# Designing a nanobody against a ComGF family competence protein

The target, a ComGF family competence protein from Sharpea porci: MKIPKVQLDSDVSVGVKQLSDYLMTGVVESHNVELVYKDRENQEFRVFLNDHRLVKTPGYETLIMNIDEISFFEENDFLFIRIKRGHREFEYLIGDLYEKNSREIEEEHEEEIP

The starting nanobody: QVQLAETGGGLVQPGGARTLSCAASESLSSINAMGWYRQAPGKPRELVAEITNIGYTFYGDSLKGRFTISRDNAANTVNLQMNNLAPEDTALYYCNAAVADDDGVNQYWGQGTQVTVSS

Folding the sequences together gives this model.
Amino acid sequence: MKIPKVQLDSDVSVGVKQLSDYLMTGVVESHNVELVYKDRENQEFRVFLNDHRLVKTPGYETLIMNIDEISFFEENDFLFIRIKRGHREFEYLIGDLYEKNSREIEEEHEEEIP
Amino acid sequence: QVQLAETGGGLVQPGGARTLSCAASESLSSINAMGWYRQAPGKPRELVAEITNIGYTFYGDSLKGRFTISRDNAANTVNLQMNNLAPEDTALYYCNAAVADDDGVNQYWGQGTQVTVSS
């Protein structure tokens, strides 16, 4: 059976998977308006919406085309992306910030040890 | 098709400064990212700097703090300010532009401008 209105927008899920893979081997540094992370070679990358594309730079790699809005948000140490394409909205888990958040807590306690 | 023209190369003494400019045949507002790469003889091409149309800048890890990239929309150029130059900065410097369309991203390259740092 073919459901014309229920195309899963598989390019969205493929692009999100690729982003998740990048983040699995990197370190997320911030996720406010844009996502900033560093790879294993300490090179900084940004992931953001530009001209209706989710892009990763430097190199200007397009991860997903034809999207209208994105946002990054954290919930319970998990990192999510929300994507809007027309009237459809998608939400995906893309990372786990538990180790980063735990390290920041440990650093605060270490500063209290003279 | 975007055509890129580099200027500003040449011979410079160690410790000197130099500004490279890259003029684009299309308005910078229609170009998603521009940058500079360099290639020394026998070495792979490496990122020097990139700037996006919304002003984000990136630098190659080996160039920290000595180089600055900027867009000049009025002049329709992207400029690379290079300070405290050393012999290891000797290379052919290429301007690059990325332009997104409905089918993906196209990359365009200039012919390169030589920077030679010698004592």

The site lies mostly on target strands, including Glu34, Phe48, Arg53, Thr57 and Tyr60, with Pro58 and Gly59 in a loop. Residues are numbered sequentially along each chain, not by an antibody scheme, and the CDRs are the nanobody's three binding loops. All structures and outcomes here are computed predictions, and none has been tested by experiment.

## The CDR2 and CDR3 contacts

Problem: How does Y56R/F58Y, in CDR2, compare with the starting design?

Solution: It is disfavored by the calculation. Originally, binder Tyr56 hydrogen-bonds to target Glu34 and rests against Arg46 and Phe48, while binder Phe58 covers Phe45, Arg46, Thr57 and Pro58. The variant cannot be placed reliably, so its contacts are unknown. An arginine might pair with Glu34, but would also bring positive charge near Arg46.

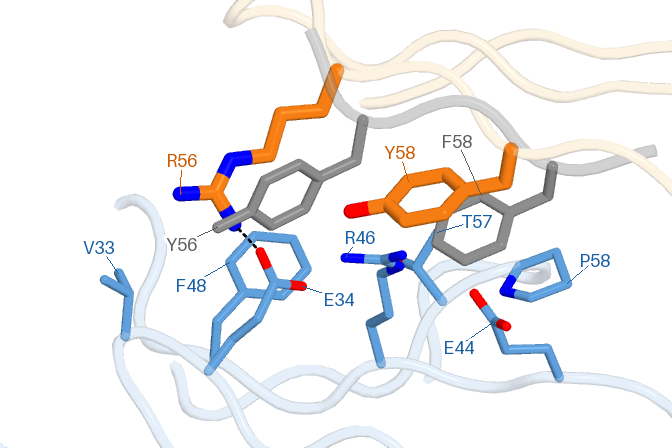
Y56R/F58Y near target Glu34, Arg46, Phe48 and Pro58, with old side chains gray, new ones orange and target residues blue. The close-ups each come from a single predicted structure, whose polar contacts are dashed; only those that persist from model to model count as bonds in the text.

Problem: What does T52S/A100V, spanning CDR2 and CDR3, do to the starting design?

Solution: The calculation disfavors it. Binder Thr52 only grazes target Phe48 and Thr57, and binder Ala100 sits against Arg53. No dependable binding mode emerges for the variant. Serine gives up a methyl group near a nonpolar surface and valine adds branching beside Arg53; either could be responsible.

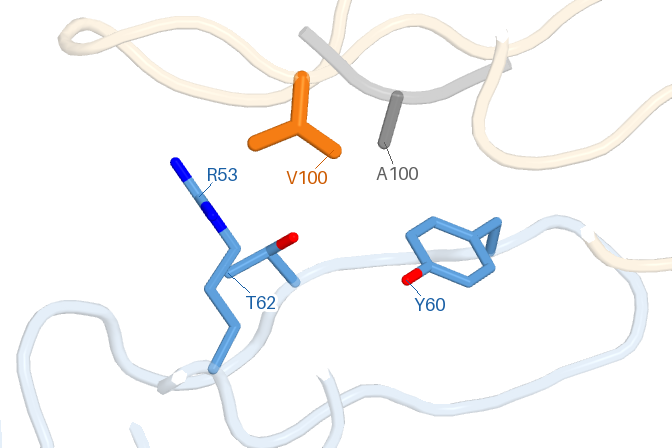
A100V with target Arg53, Tyr60 and Thr62.

Problem: How does the starting design respond to F58A/D103E, in the same two loops?

Solution: This pair is favored and becomes the current lead. Of the old ring's four partners, binder Ala58 keeps only target Pro58. Binder Glu103 brushes Met65 as the aspartate did, and binder Asn32 loses its hydrogen bond to target Asp51. These thinner contacts do not explain the gain, and neither mutation can be credited alone.

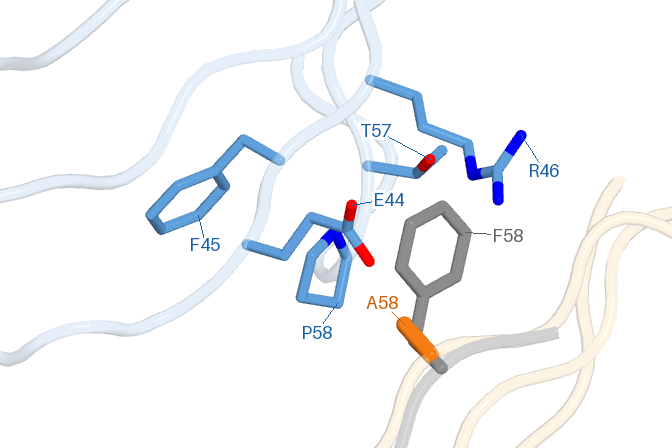
F58A with target Phe45, Arg46, Thr57 and Pro58.

## The loops around target Tyr60, Arg53 and Asn50

Problem: What follows from N32I/E103V, in CDR1 and CDR3?

Solution: The pair is strongly disfavored. In the current lead, binder Asn32 both touches and hydrogen-bonds to target Tyr60, while binder Glu103 hardly reaches Met65. The variant's position is uncertain, but an isoleucine side chain cannot hydrogen-bond, which may account for part of the drop.

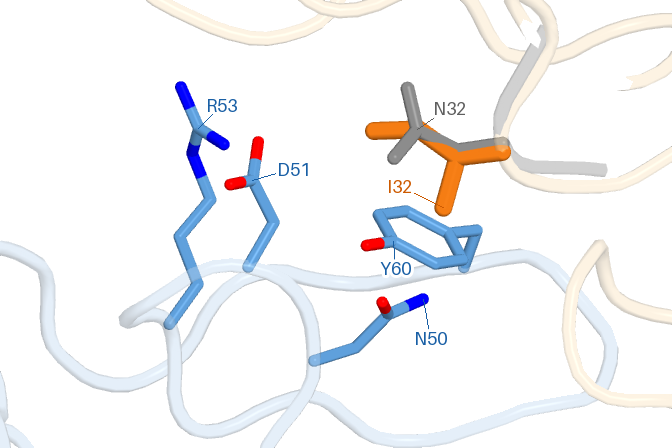
N32I with target Asn50, Asp51, Arg53 and Tyr60.

Problem: How does Y59K/D101S, in CDR2 and CDR3, fare?

Solution: The calculation disfavors it by a wide margin and gives no trustworthy complex. Binder Tyr59 and Asp101 use their backbones to hydrogen-bond to target Gln43 and Arg53, respectively. Lysine and serine keep those backbone atoms, so the contacts offer no direct explanation. The side chains may help shape the loops.

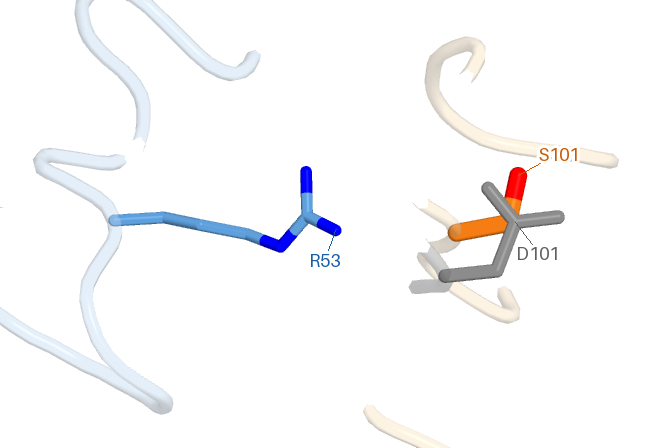
D101S beside target Arg53.

Problem: What is the effect of N53T/T57S, both in CDR2?

Solution: It is disfavored relative to the current lead. Binder Asn53 and Thr57 make only glancing contact with target Asn50 and Arg46, respectively. Both replacements stay small and polar, yet the variant has no reliable placement. Such light contacts leave the result unexplained.

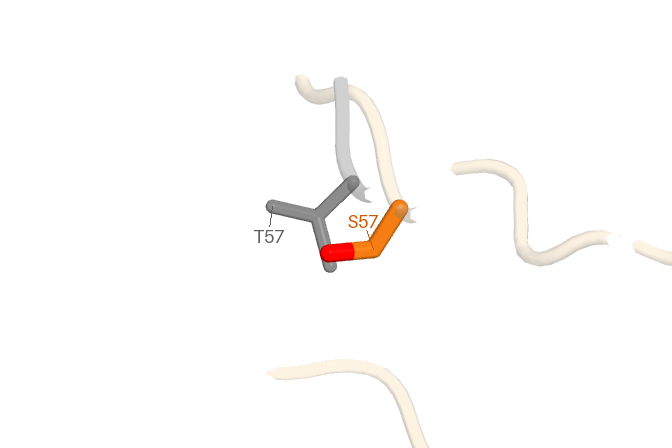
T57S, with no target residue close enough to be drawn.

Problem: And N53L/D102E, in CDR2 and CDR3?

Solution: The calculation disfavors this pair too, and leaves its position unresolved. Binder Asn53 skims target Asn50, and binder Asp102 skims Arg53 and Met65. Leucine removes a polar amide, while glutamate carries the same charge farther out. Both replacements of Asn53 come with a second mutation, so its importance remains unclear.

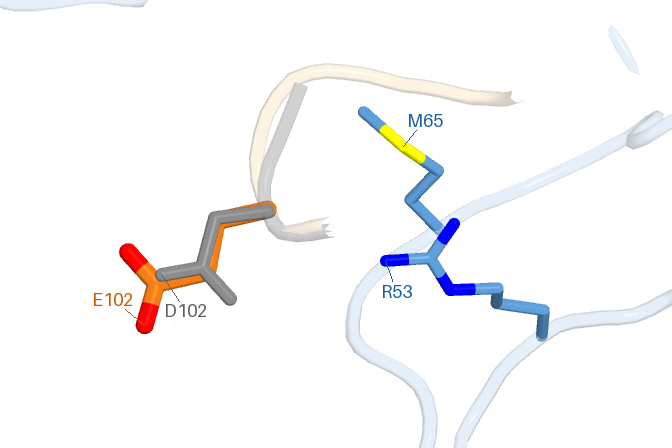
D102E with target Arg53 and Met65.

Problem: What happens with A98F/A100Y, both in CDR3?

Solution: They are heavily disfavored. Binder Ala98 lies against target Tyr60 and binder Ala100 against Arg53, and the variant yields no credible arrangement. Where a methyl group already reaches the target, an aromatic ring may have no room.

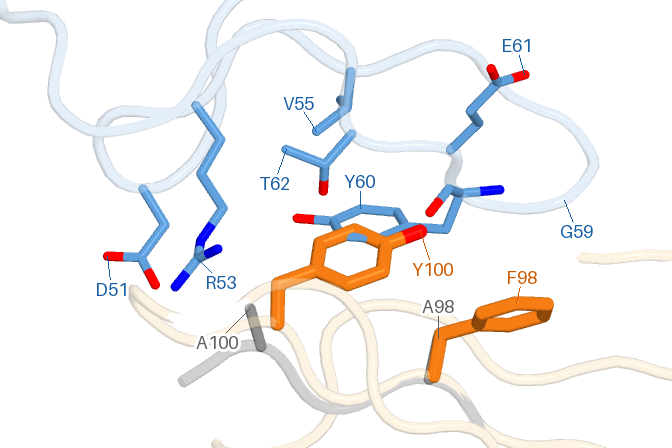
A98F/A100Y laid onto the earlier design's pose, near target Arg53, Tyr60 and Thr62.

## The surface around the target's Pro58 loop

Problem: How does E50W/E103W, in CDR2 and CDR3, compare with the current lead?

Solution: It is sharply disfavored, with no dependable complex. Binder Glu50 rests against target Pro58 and hydrogen-bonds to the Gly59 backbone, whereas binder Glu103 is marginal to Met65. Tryptophan is much bulkier and cannot accept hydrogen bonds as a carboxylate does, though the pairing obscures which position matters.

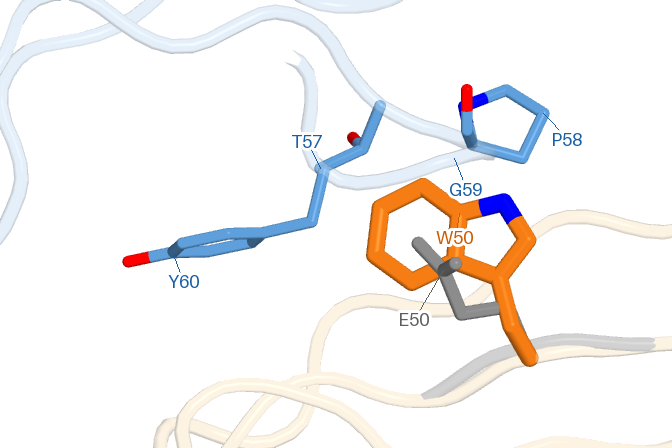
E50W laid onto the earlier design's pose, near target Thr57, Pro58 and Gly59.

Problem: What about E50L/D101E, also in CDR2 and CDR3?

Solution: Again the calculation strongly disfavors the variant and cannot place it securely. Binder Leu50 could offer target Pro58 a nonpolar surface, but has no side-chain group to bond with Gly59. Binder Glu101 lengthens a residue whose backbone bonds to Arg53, and may also contribute.

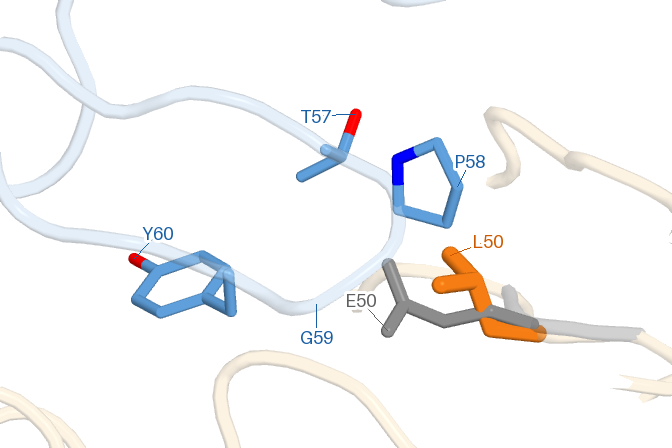
E50L laid onto the earlier design's pose, near target Thr57, Pro58 and Gly59.

Problem: What does E50D do on its own?

Solution: It is disfavored by a large margin, and its binding mode is uncertain. Aspartate keeps the charge of binder Glu50 but is one carbon shorter. Charge alone therefore seems insufficient: the side chain probably needs its length to lie along target Pro58 and reach the Gly59 backbone.

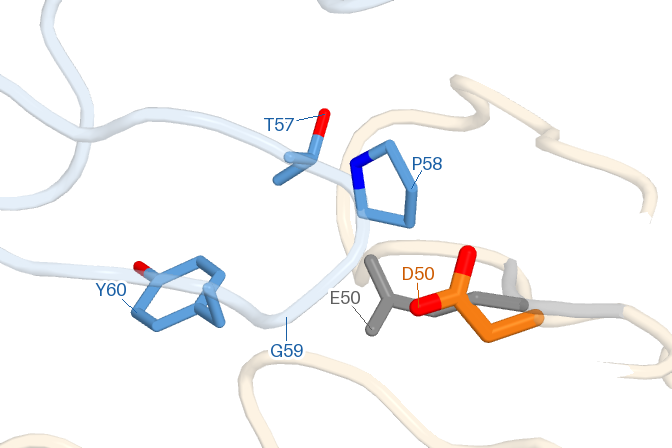
E50D laid onto the earlier design's pose, near target Thr57, Pro58 and Gly59.

Problem: How does the single CDR2 mutation T52L fare?

Solution: The calculation favors it, and it joins the current lead. Where binder Thr52 merely grazes target Phe48 and Thr57, Leu52 nestles against both and reaches Tyr60. The larger hydrophobic side chain probably fills spare room between two aromatic residues, consistent with the earlier setback for the pair containing serine here.

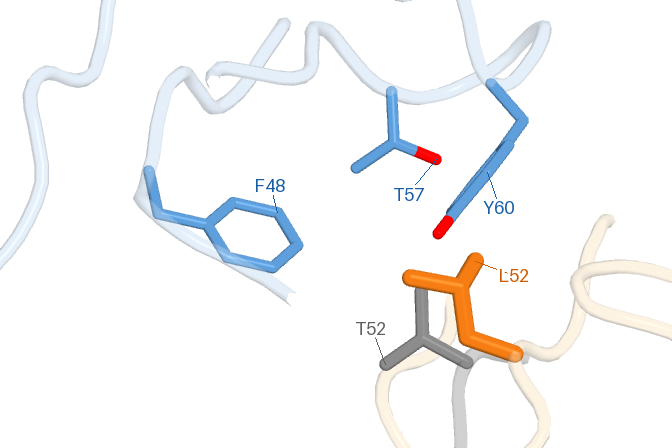
T52L with target Phe48, Thr57 and Tyr60.

## CDR3 along target Arg53 and Thr62

Problem: What comes of D101N/V105T, both in CDR3?

Solution: The pair is strongly favored and is carried into the current lead. Binder Thr105 keeps valine's contact with target Tyr60 and adds hydrogen bonds to the Tyr60 and Thr62 backbones and the Thr62 side chain. Binder Asn101 retains the backbone bond to Arg53, and binder Gly104 gains another, although binder Ala33 loses contact with Tyr60. Threonine adds a hydroxyl to a valine-like shape, a plausible source of the gain, but it is never tested alone.

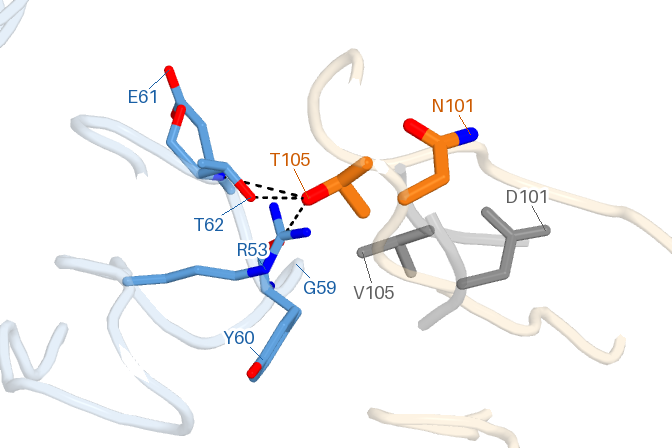
D101N/V105T with target Arg53, Tyr60 and Thr62.

Problem: What is the result of A100W, in the same loop?

Solution: The calculation strongly disfavors it. Binder Trp100 keeps alanine's contact with target Arg53 and adds Met65, and binder Ala33 again touches Tyr60. However, binder Asn101 and Gly104 lose their backbone bonds to Arg53, and Asn32 loses its bond to Tyr60. The ring seems to shift the loops, in keeping with the disfavored pairs containing valine or tyrosine here.

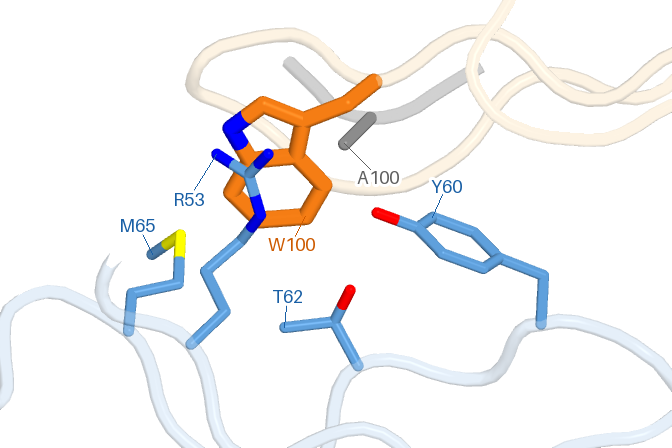
A100W with target Arg53, Tyr60, Thr62 and Met65.

## CDR2 from target Glu34 to Gly59

Problem: How does E50M/Y56I, within CDR2, compare?

Solution: It is markedly disfavored, well behind the current lead. Binder Met50 touches target Pro58 and Gly59 but lacks glutamate's hydrogen bonds to Thr57 and Gly59. Binder Ile56 keeps Phe48 and loses Glu34. Elsewhere, binder Ile54 leaves Phe48, and bonds from binder Asp61 to Gln43 and Thr105 to the Thr62 backbone disappear. Nonpolar contact apparently cannot replace this polar network.

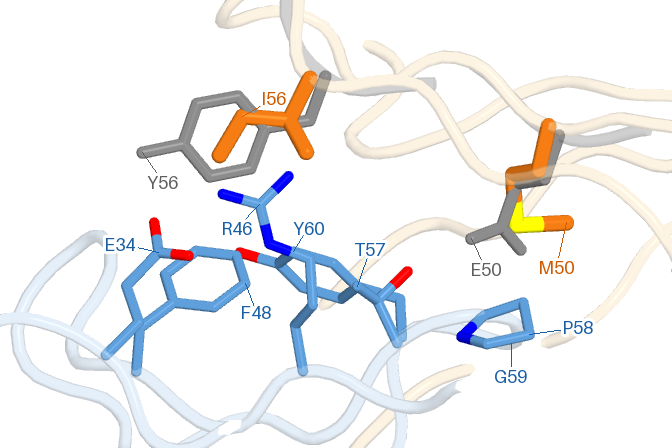
E50M/Y56I with target Glu34, Phe48, Thr57, Pro58 and Gly59.

Problem: What does I54H/Y56N do in this loop?

Solution: The calculation disfavors it. Binder Ile54 and Tyr56 both cover target Phe48, whereas His54 only brushes Asn50, and Asn56 holds no lasting contact, even with Glu34. Binder Glu50 and Gly104 lose their bonds to Thr57 and Arg53, respectively, and Leu52 leaves Tyr60. These polar replacements seem poorly suited to covering Phe48.

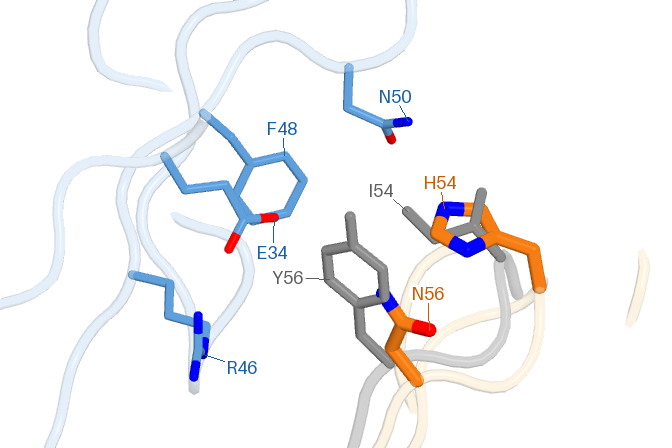
I54H/Y56N with target Glu34, Phe48 and Asn50.

Problem: How does E50A/A58M, also in CDR2, fare?

Solution: It is disfavored, so the current lead stands. Binder Met58 extends beyond target Pro58 to Arg46 and Thr57, but Ala50 forfeits both of glutamate's hydrogen bonds and scarcely meets Pro58. Binder Tyr56 gains a bond to Arg46 while easing away from Glu34, and binder Leu47 and Ala100 gain contacts. Yet binder Asn32 loses its Tyr60 bond and Ile54 leaves Phe48, so the losses apparently outweigh the additions.

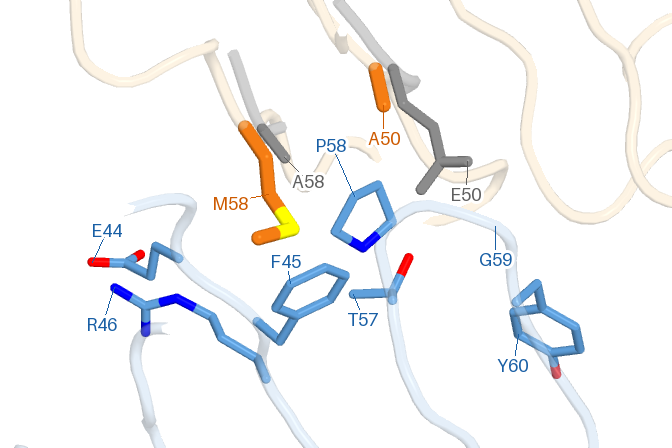
E50A/A58M with target Arg46, Thr57, Pro58 and Gly59.

## What the target wants from a binder

The best design carries T52L/F58A/D101N/D103E/V105T. The calculation strongly favors it over the start and models its interface with confidence.

Its sequence: QVQLAETGGGLVQPGGARTLSCAASESLSSINAMGWYRQAPGKPRELVAEILNIGYTAYGDSLKGRFTISRDNAANTVNLQMNNLAPEDTALYYCNAAVANDEGTNQYWGQGTQVTVSS

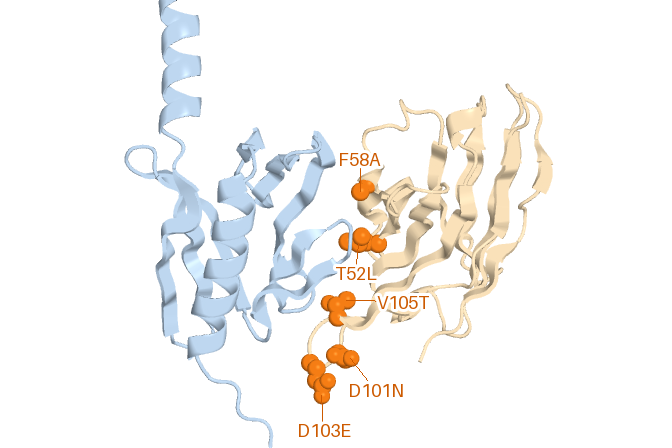
The whole final complex, with the target pale blue, the binder pale orange and side chains that differ from the start as orange spheres.

In CDR2, the predictions favor glutamate at binder position 50, long enough to hydrogen-bond to target Thr57 and the Gly59 backbone. They favor a hydrophobic cover for target Phe48, made of binder Leu52, Ile54 and Tyr56, whose hydroxyl can also bond to Glu34. Alanine suffices at binder position 58, beside target Pro58.

Around target Tyr60, they favor side chains that both touch and hydrogen-bond, as binder Asn32 and Thr105 do. A small residue at binder position 100 appears to let the backbones of Asn101 and Gly104 reach target Arg53. Further bonds join binder Tyr59 and Asp61 to the target's Asn42–Gln43 stretch, and binder Gln107 to Gly59.

The predictions argue against shortening Glu50 or enlarging Ala100, each tested alone. With less certainty, since the evidence comes from pairs, they also discourage making position 50 or 32 nonpolar, enlarging Ala98, or replacing Ile54 or Tyr56. Added bulk is favored where it seems to fill a gap, and disfavored where it costs hydrogen bonds.